Nanobody design against a nuclear transport factor 2 family protein

The target is a nuclear transport factor 2 family protein from Actinomycetota: MTQTTTPIVRPDPAGRRSAGRELLETLAARDFDRVLDCLETDATMRALLPSGPAEFHGAIQIVENLRTWFGCAHEFEVLNGTFDEVGGRPHVTWRFRLHPTPWGDDAWHVIEQQAYLHDGERIASIDLLCSGFQPDGLS

The starting nanobody, numbered sequentially along its chain, is: QVQLQESGGGLVQAGGSLRLSCAASGSTFPFILMGWYRQAPGKQREFVAISVDGRIKYAGSVKGRFTISRDNAKNTVYLQMNSLEPEDTAVYYCNVGRGFRHYWGQGTQVTVSA

The predicted pose of the binder on its target:
Amino acid sequence: MTQTTTPIVRPDPAGRRSAGRELLETLAARDFDRVLDCLETDATMRALLPSGPAEFHGAIQIVENLRTWFGCAHEFEVLNGTFDEVGGRPHVTWRFRLHPTPWGDDAWHVIEQQAYLHDGERIASIDLLCSGFQPDGLS
Amino acid sequence: QVQLQESGGGLVQAGGSLRLSCAASGSTFPFILMGWYRQAPGKQREFVAISVDGRIKYAGSVKGRFTISRDNAKNTVYLQMNSLEPEDTAVYYCNVGRGFRHYWGQGTQVTVSA
């Protein structure tokens, strides 16, 4: 599966930033307090993870799990990020390169996740696909 | 497999204290995420406190009264609850995680009488 990166910023018709674009920007900055601000308090996430399907209930649980996935790394690089629409749903992707992994593997790893959103002013739900942490095969 | 053993719940008068503990067994590594949630009858489960790799966060309603701590060698998380009020009455659940795996305890009842 290949996601075409779209550099063209989609206009916000009312001059407001979309919650999906803000999610991408704040997560890439690892600014988890601002990631939290993108979510409704009772937001939900359904994720397909390497460990199997998982559900997360409430913005705090969602954000603290994202923090455990990305926030503990000593080195963190943003390789790519896109914001577009698929089938009428906001669609956000991010690809990061980092070490150590959450379980302490100090080799560089790459992870990509794709999120399909339902939102109004804030994100109400996320459907997430996760590649898992893959050793950086270019090293 | 991973099993969580919660203890320390019970009945206490308002203003009193309780200490909850949750010991994880069956894991060869310490968990990165350890935390506490609670659920009162008829309400959604809500966040109470969390410890992630040495960083700690509390729900606003318990900050200053509750203290989370952990013992990584024992894979155990604690919640010291002081100045308890009737509104703290709930089933308290521990939650632990590492990588993409997370686990919930069975819950322990805390009841705070007026």

Every structure and every effect on binding described here comes from computational prediction, and none has been measured.

The first candidate combines I50->L in the binder's CDR2 with H102->L in CDR3. I50 rests against the target's E64, and H102 against its F56. If both replacements are made, binding to the target is likely to be better. The leucines keep the same partners, while binder Y37 gains a hydrogen bond to target Q61, L33 reaches target N65 and R45 meets target H57. Binder I32 and R98 lose their contacts with the target's P102 and W103, respectively. Leucine may suit the greasy F56 ring better than histidine does, but neither replacement can be credited alone. This becomes the parent sequence.

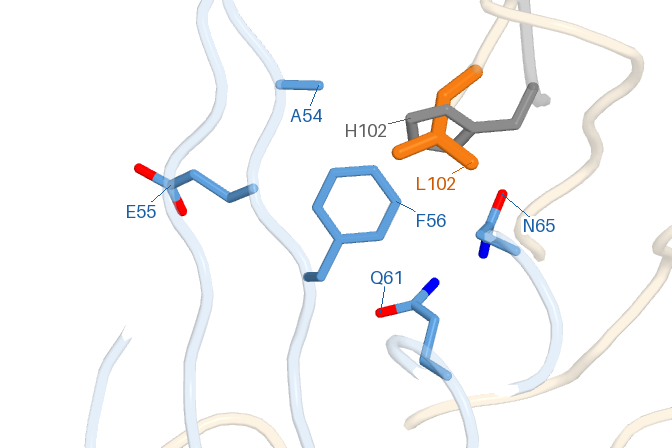
H102->L beside target F56, Q61 and N65, with the old side chain gray, the new one orange and target residues blue. The close-ups each come from a single predicted structure, whose polar contacts are dashed; the text follows the consensus of the predictions, so the two can differ.

Next comes F100->I in CDR3. The phenylalanine sits among the target's L49, P50, W69, W103, C130, G132 and F133, and its backbone hydrogen-bonds to target S51. For this variant, the interface is predicted to bind far worse, and no reliable docking emerges. Isoleucine is hydrophobic too, so this pocket probably needs the reach and flat shape of the ring.

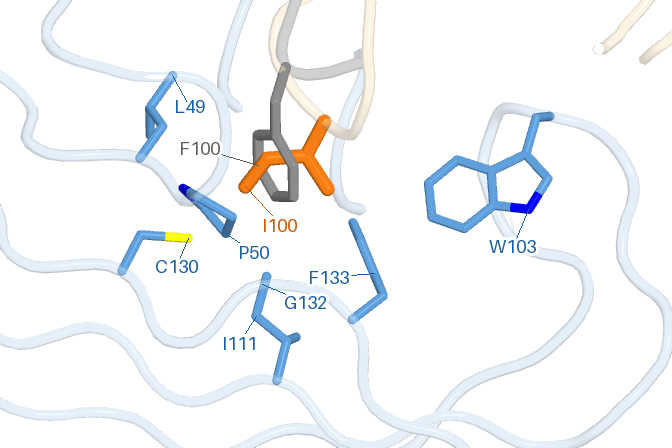
F100->I among target L49, P50, W103, I111, C130 and F133.

L33->F changes a CDR1 leucine that lies against E64, N65 and T68 on a target helix. Predicted binding suffers, and the nanobody's placement becomes uncertain. Leucine seems well matched to this space, where a larger, rigid ring may crowd the helix.

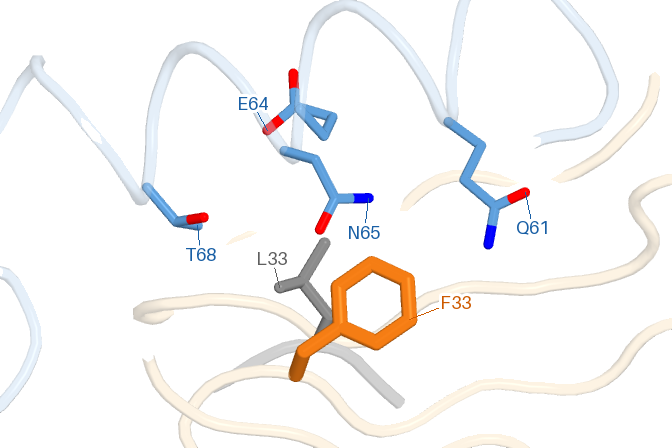
L33->F near target Q61, E64, N65 and T68.

R98->N shortens a CDR3 arginine that only grazes the target's P102. Here the replacement lowers predicted binding sharply, leaving no dependable model of the complex. So faint a contact does not explain the loss. The parent sequence stays as it is.

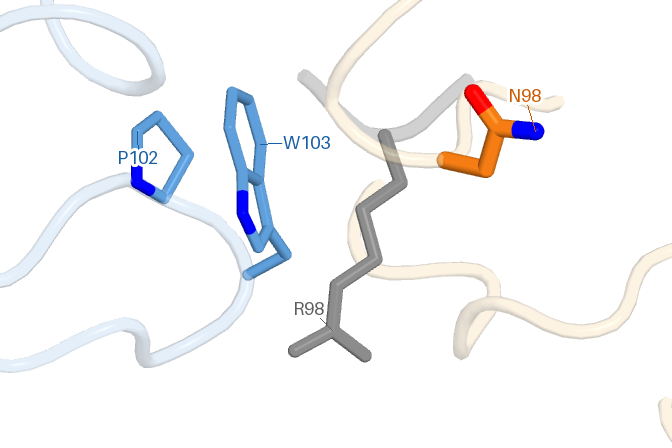
R98->N next to target P102 and W103.

In CDR2, K57->Y replaces a lysine lying along the target's I60 and E64. This variant is expected to bind the target better. Tyrosine keeps both contacts and adds a hydrogen bond to E64, while binder Y37 picks up target H57. The ring probably covers I60 well while its hydroxyl satisfies the carboxylate, and it removes a positive charge from the neighborhood of target R67. Y57 joins the parent sequence.

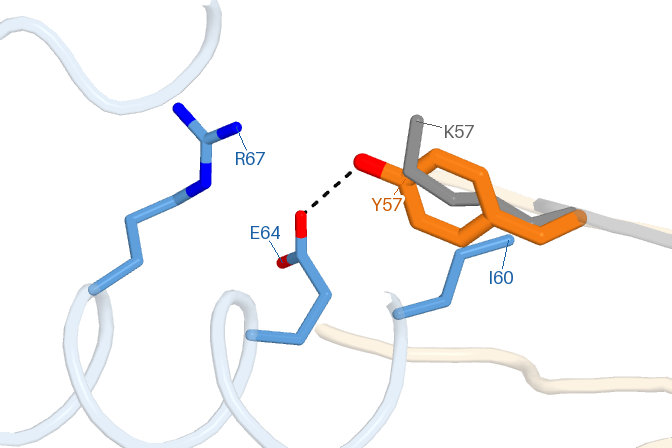
K57->Y with target I60, E64 and R67.

The following candidate pairs R55->I with Y57->K, both in CDR2. R55 forms a salt bridge with target E64 and leans on target R67 despite their like charges, while Y57 touches I60 and hydrogen-bonds to E64. If these replacements are made, binding is likely to be much poorer. No convincing complex is found. Both existing polar links to E64 are removed at once, which could account for the drop, though the share of each is unknown.

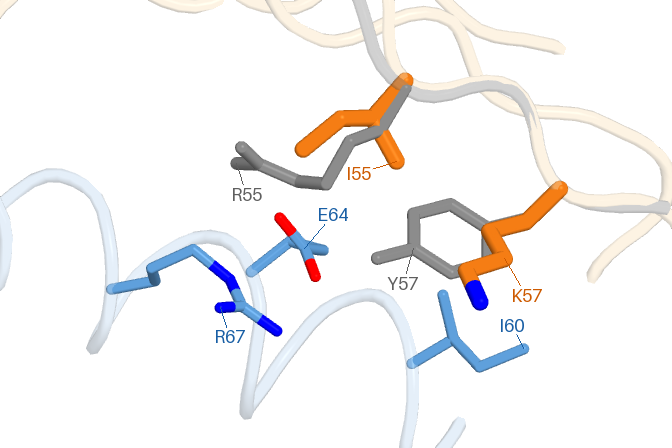
R55->I and Y57->K laid onto the earlier design's pose, near target I60, E64 and R67.

R55->Y alters only the arginine that pairs with target E64 and lies against R67. The interface is computed to bind far worse, with no settled position for the nanobody. Tyrosine removes the repulsion from R67, but it also gives up the salt bridge, which appears to matter more.

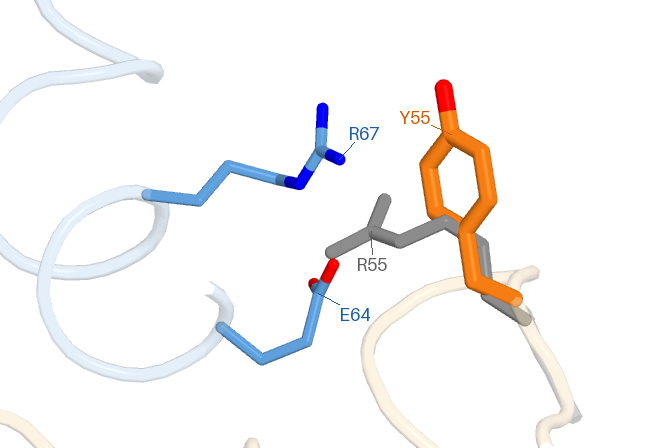
R55->Y beside target E64 and R67.

L33->S and N95->S come together. In the current parent sequence, L33 contacts the target's E64 and N65, and N95, at the base of CDR3, hydrogen-bonds to target Q61. Predicted binding suffers badly, and the docking cannot be trusted. Serine may be too short to reach the helix from either position, but the pair does not tell us which loss counts more.

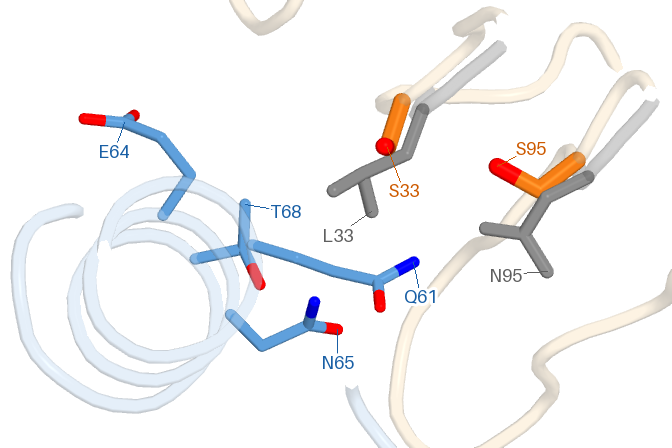
L33->S and N95->S facing target Q61, E64, N65 and T68.

Another candidate carries I32->V and F100->G. I32, in CDR1, just brushes target T68, whereas F100 fills the pocket lined by the target's L49, W69, W103 and F133. Here the pair lowers predicted binding steeply and yields no credible complex. Glycine would leave the pocket empty and loosen CDR3, making it the likelier cause, although the valine's effect is not separated out.

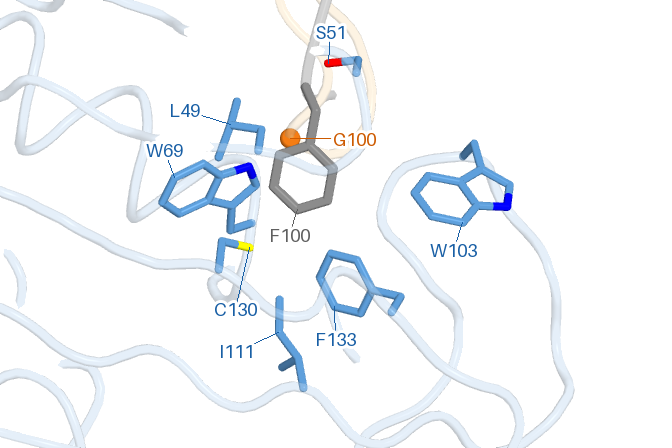
F100->G among target L49, S51, W69, W103, I111, C130 and F133.

F100->D puts a carboxylate in place of the ring in that same pocket. This variant is expected to bind the target much worse. Aspartate keeps the backbone hydrogen bond to target S51 and still touches P50, but the other pocket contacts vanish. Binder R101 settles against S51, and L33 loses target E64. The backbone bond evidently cannot compensate for the missing ring, and a charge is probably unwelcome among these nonpolar walls.

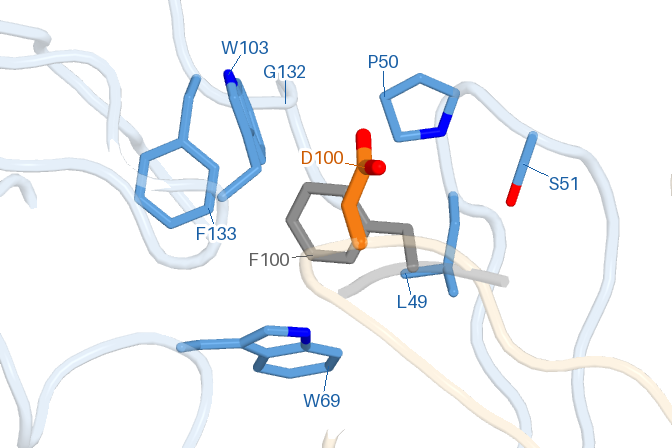
F100->D with target L49, P50, S51, W69, W103 and F133.

F100->Y adds just a hydroxyl to the ring enclosed by the target's P50, W103, C130, G132 and their neighbors. If it is made, binding is likely to be far poorer. The nanobody has no well-defined placement. Aromatic character alone thus seems insufficient, and the pocket may offer neither room nor a partner for the hydroxyl.

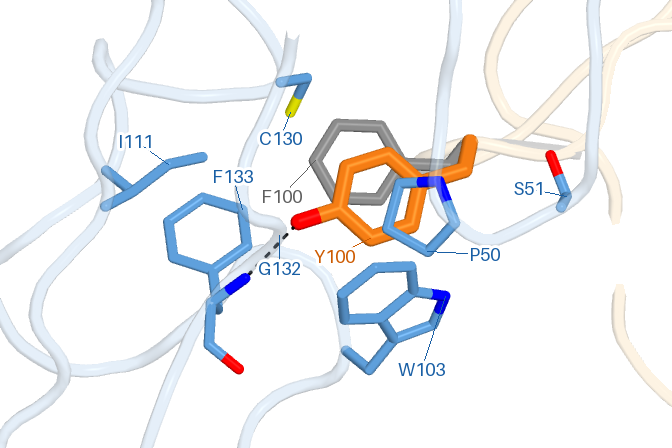
F100->Y among target P50, S51, W103, I111, C130, G132 and F133.

L33->F is now combined with F100->V, changing both the leucine against target E64 and N65 and the ring in the pocket. The interface is predicted to bind far worse, and no reliable arrangement appears. L33->F was already unfavorable in an earlier parent sequence, and valine is even smaller than the isoleucine tried at 100, so both may contribute.

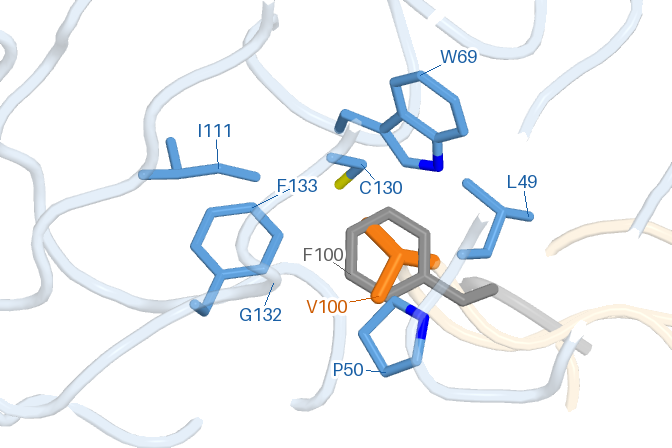
F100->V among target L49, P50, W69, I111, C130 and F133.

R101->D reverses the charge of a CDR3 residue that makes only glancing contact with the target's S51 and W103. Predicted binding improves greatly. Aspartate forms a hydrogen bond to W103, and binder R98 gains one to the backbone of target P102. The short carboxylate is a natural acceptor for the tryptophan's ring NH, which arginine is not, and it may steady CDR3 beside the pocket. D101 is carried into the parent sequence.

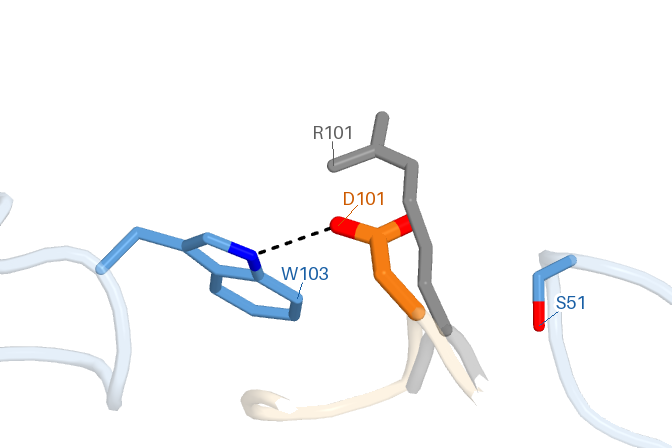
R101->D beside target S51 and W103.

G99->L adds a side chain to the CDR3 glycine whose backbone hydrogen-bonds to target W69. Here the replacement lowers predicted binding severely, and the complex becomes uncertain. Glycine probably allows the close approach, or the backbone turn, that delivers the neighboring F100 into its pocket.

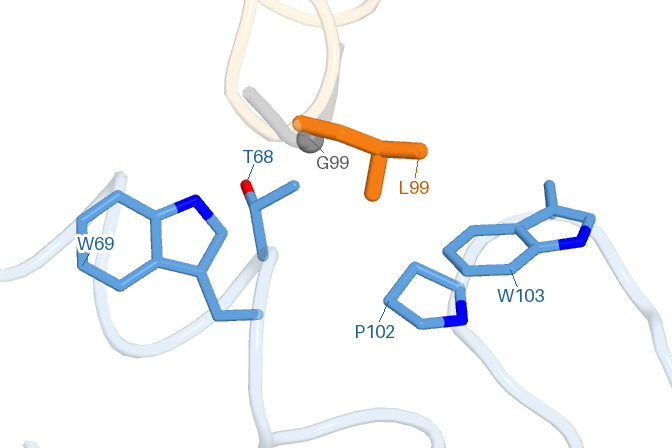
G99->L near target T68, W69, P102 and W103.

R55->N is paired with N95->S, changing the binder's salt bridge partner for target E64 and its hydrogen bond partner for Q61. This variant is expected to bind the target much worse. N55 makes no lasting contact, and S95 scarcely reaches Q61. Both side chains appear too short for the old interactions, though their effects cannot be separated.

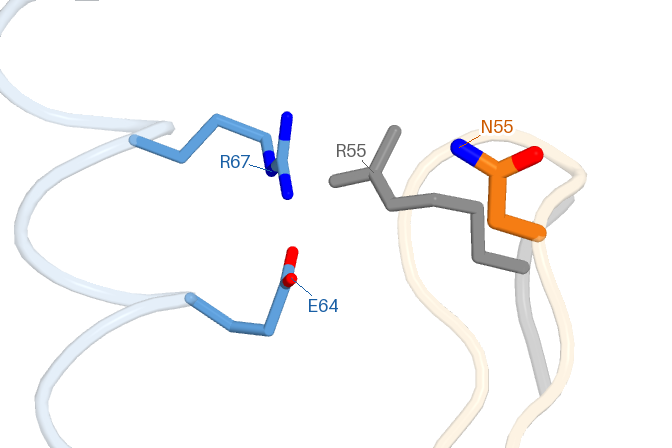
R55->N near target E64 and R67.

R55->K keeps the positive charge of the arginine that bridges to target E64 and rests on R67. If it is made, binding is likely to be far poorer. Lysine loses both the salt bridge and the packing, yet its charge remains close to R67. Together with the other replacements at 55, this suggests a need for arginine's reach and flat guanidinium group, which can engage a carboxylate while lying against another arginine.

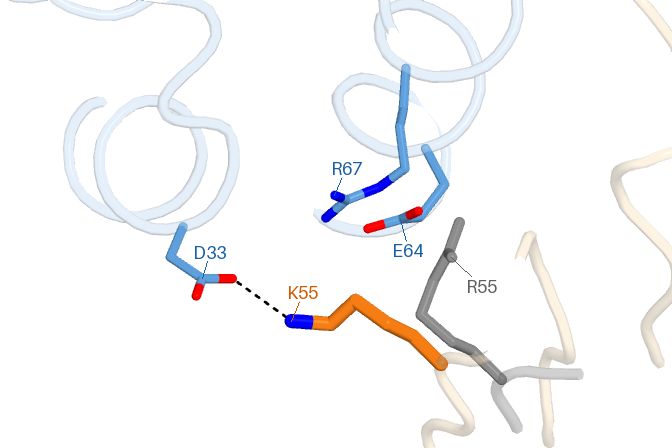
R55->K with target D33, E64 and R67.

L50->E changes the CDR2 leucine that sits against the target's E64. The interface is computed to bind far worse, with no trustworthy docking. A carboxylate here would face another carboxylate, so repulsion and the cost of burying charge are the likely reasons. The parent sequence is unchanged.

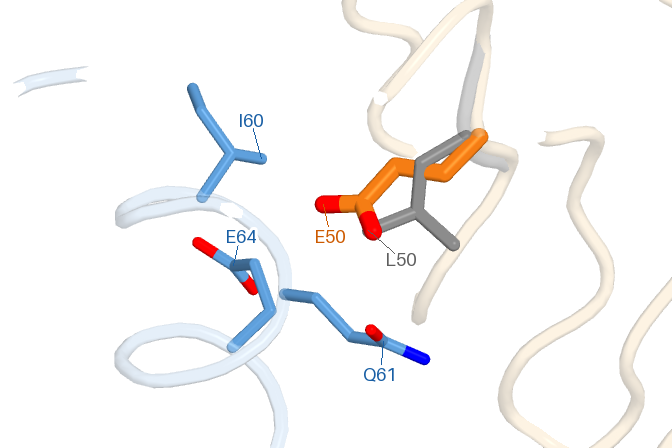
L50->E laid onto the earlier design's pose, near target I60, Q61 and E64.

The best design overall carries I50->L, K57->Y, R101->D and H102->L. It is predicted to bind far better than the starting nanobody, and its interface is modelled with confidence.

Its sequence is: QVQLQESGGGLVQAGGSLRLSCAASGSTFPFILMGWYRQAPGKQREFVALSVDGRIYYAGSVKGRFTISRDNAKNTVYLQMNSLEPEDTAVYYCNVGRGFDLYWGQGTQVTVSA

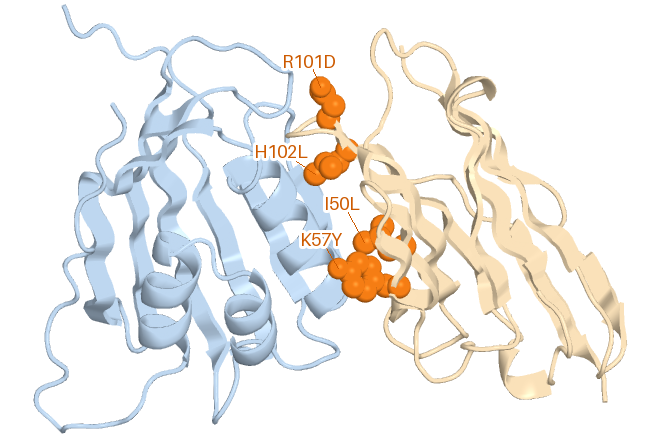
The whole final complex, with the target pale blue, the binder pale orange and side chains that differ from the start as orange spheres.

The predictions favor a binder that fills the target's hydrophobic pocket and grips the nearby helix. For the pocket, formed by target L49, P50, W69, W103, I111, C130, G132 and F133, they favor phenylalanine at binder position 100. Aliphatic, charged and even hydroxyl-bearing aromatic substitutes all fare poorly. Around that ring, the binder does best with glycine at 99, aspartate at 101 to hydrogen-bond with target W103, and arginine at 98, which in the final model bonds to the backbone of target P102.

On the helix, target E64 is the focus. The predictions favor arginine at binder 55 for the salt bridge, tyrosine at 57 to add a hydrogen bond and cover target I60, and medium-sized aliphatic side chains, here leucines, at 33 and 50. Binder Y37 and N95 hydrogen-bond to target Q61, and L102 lies on target F56, though none of these is tested alone. The changes to avoid are extra bulk at 33 or 99, a negative charge at 50, asparagine at 98, and swapping out F100 or R55, even for their closest chemical relatives.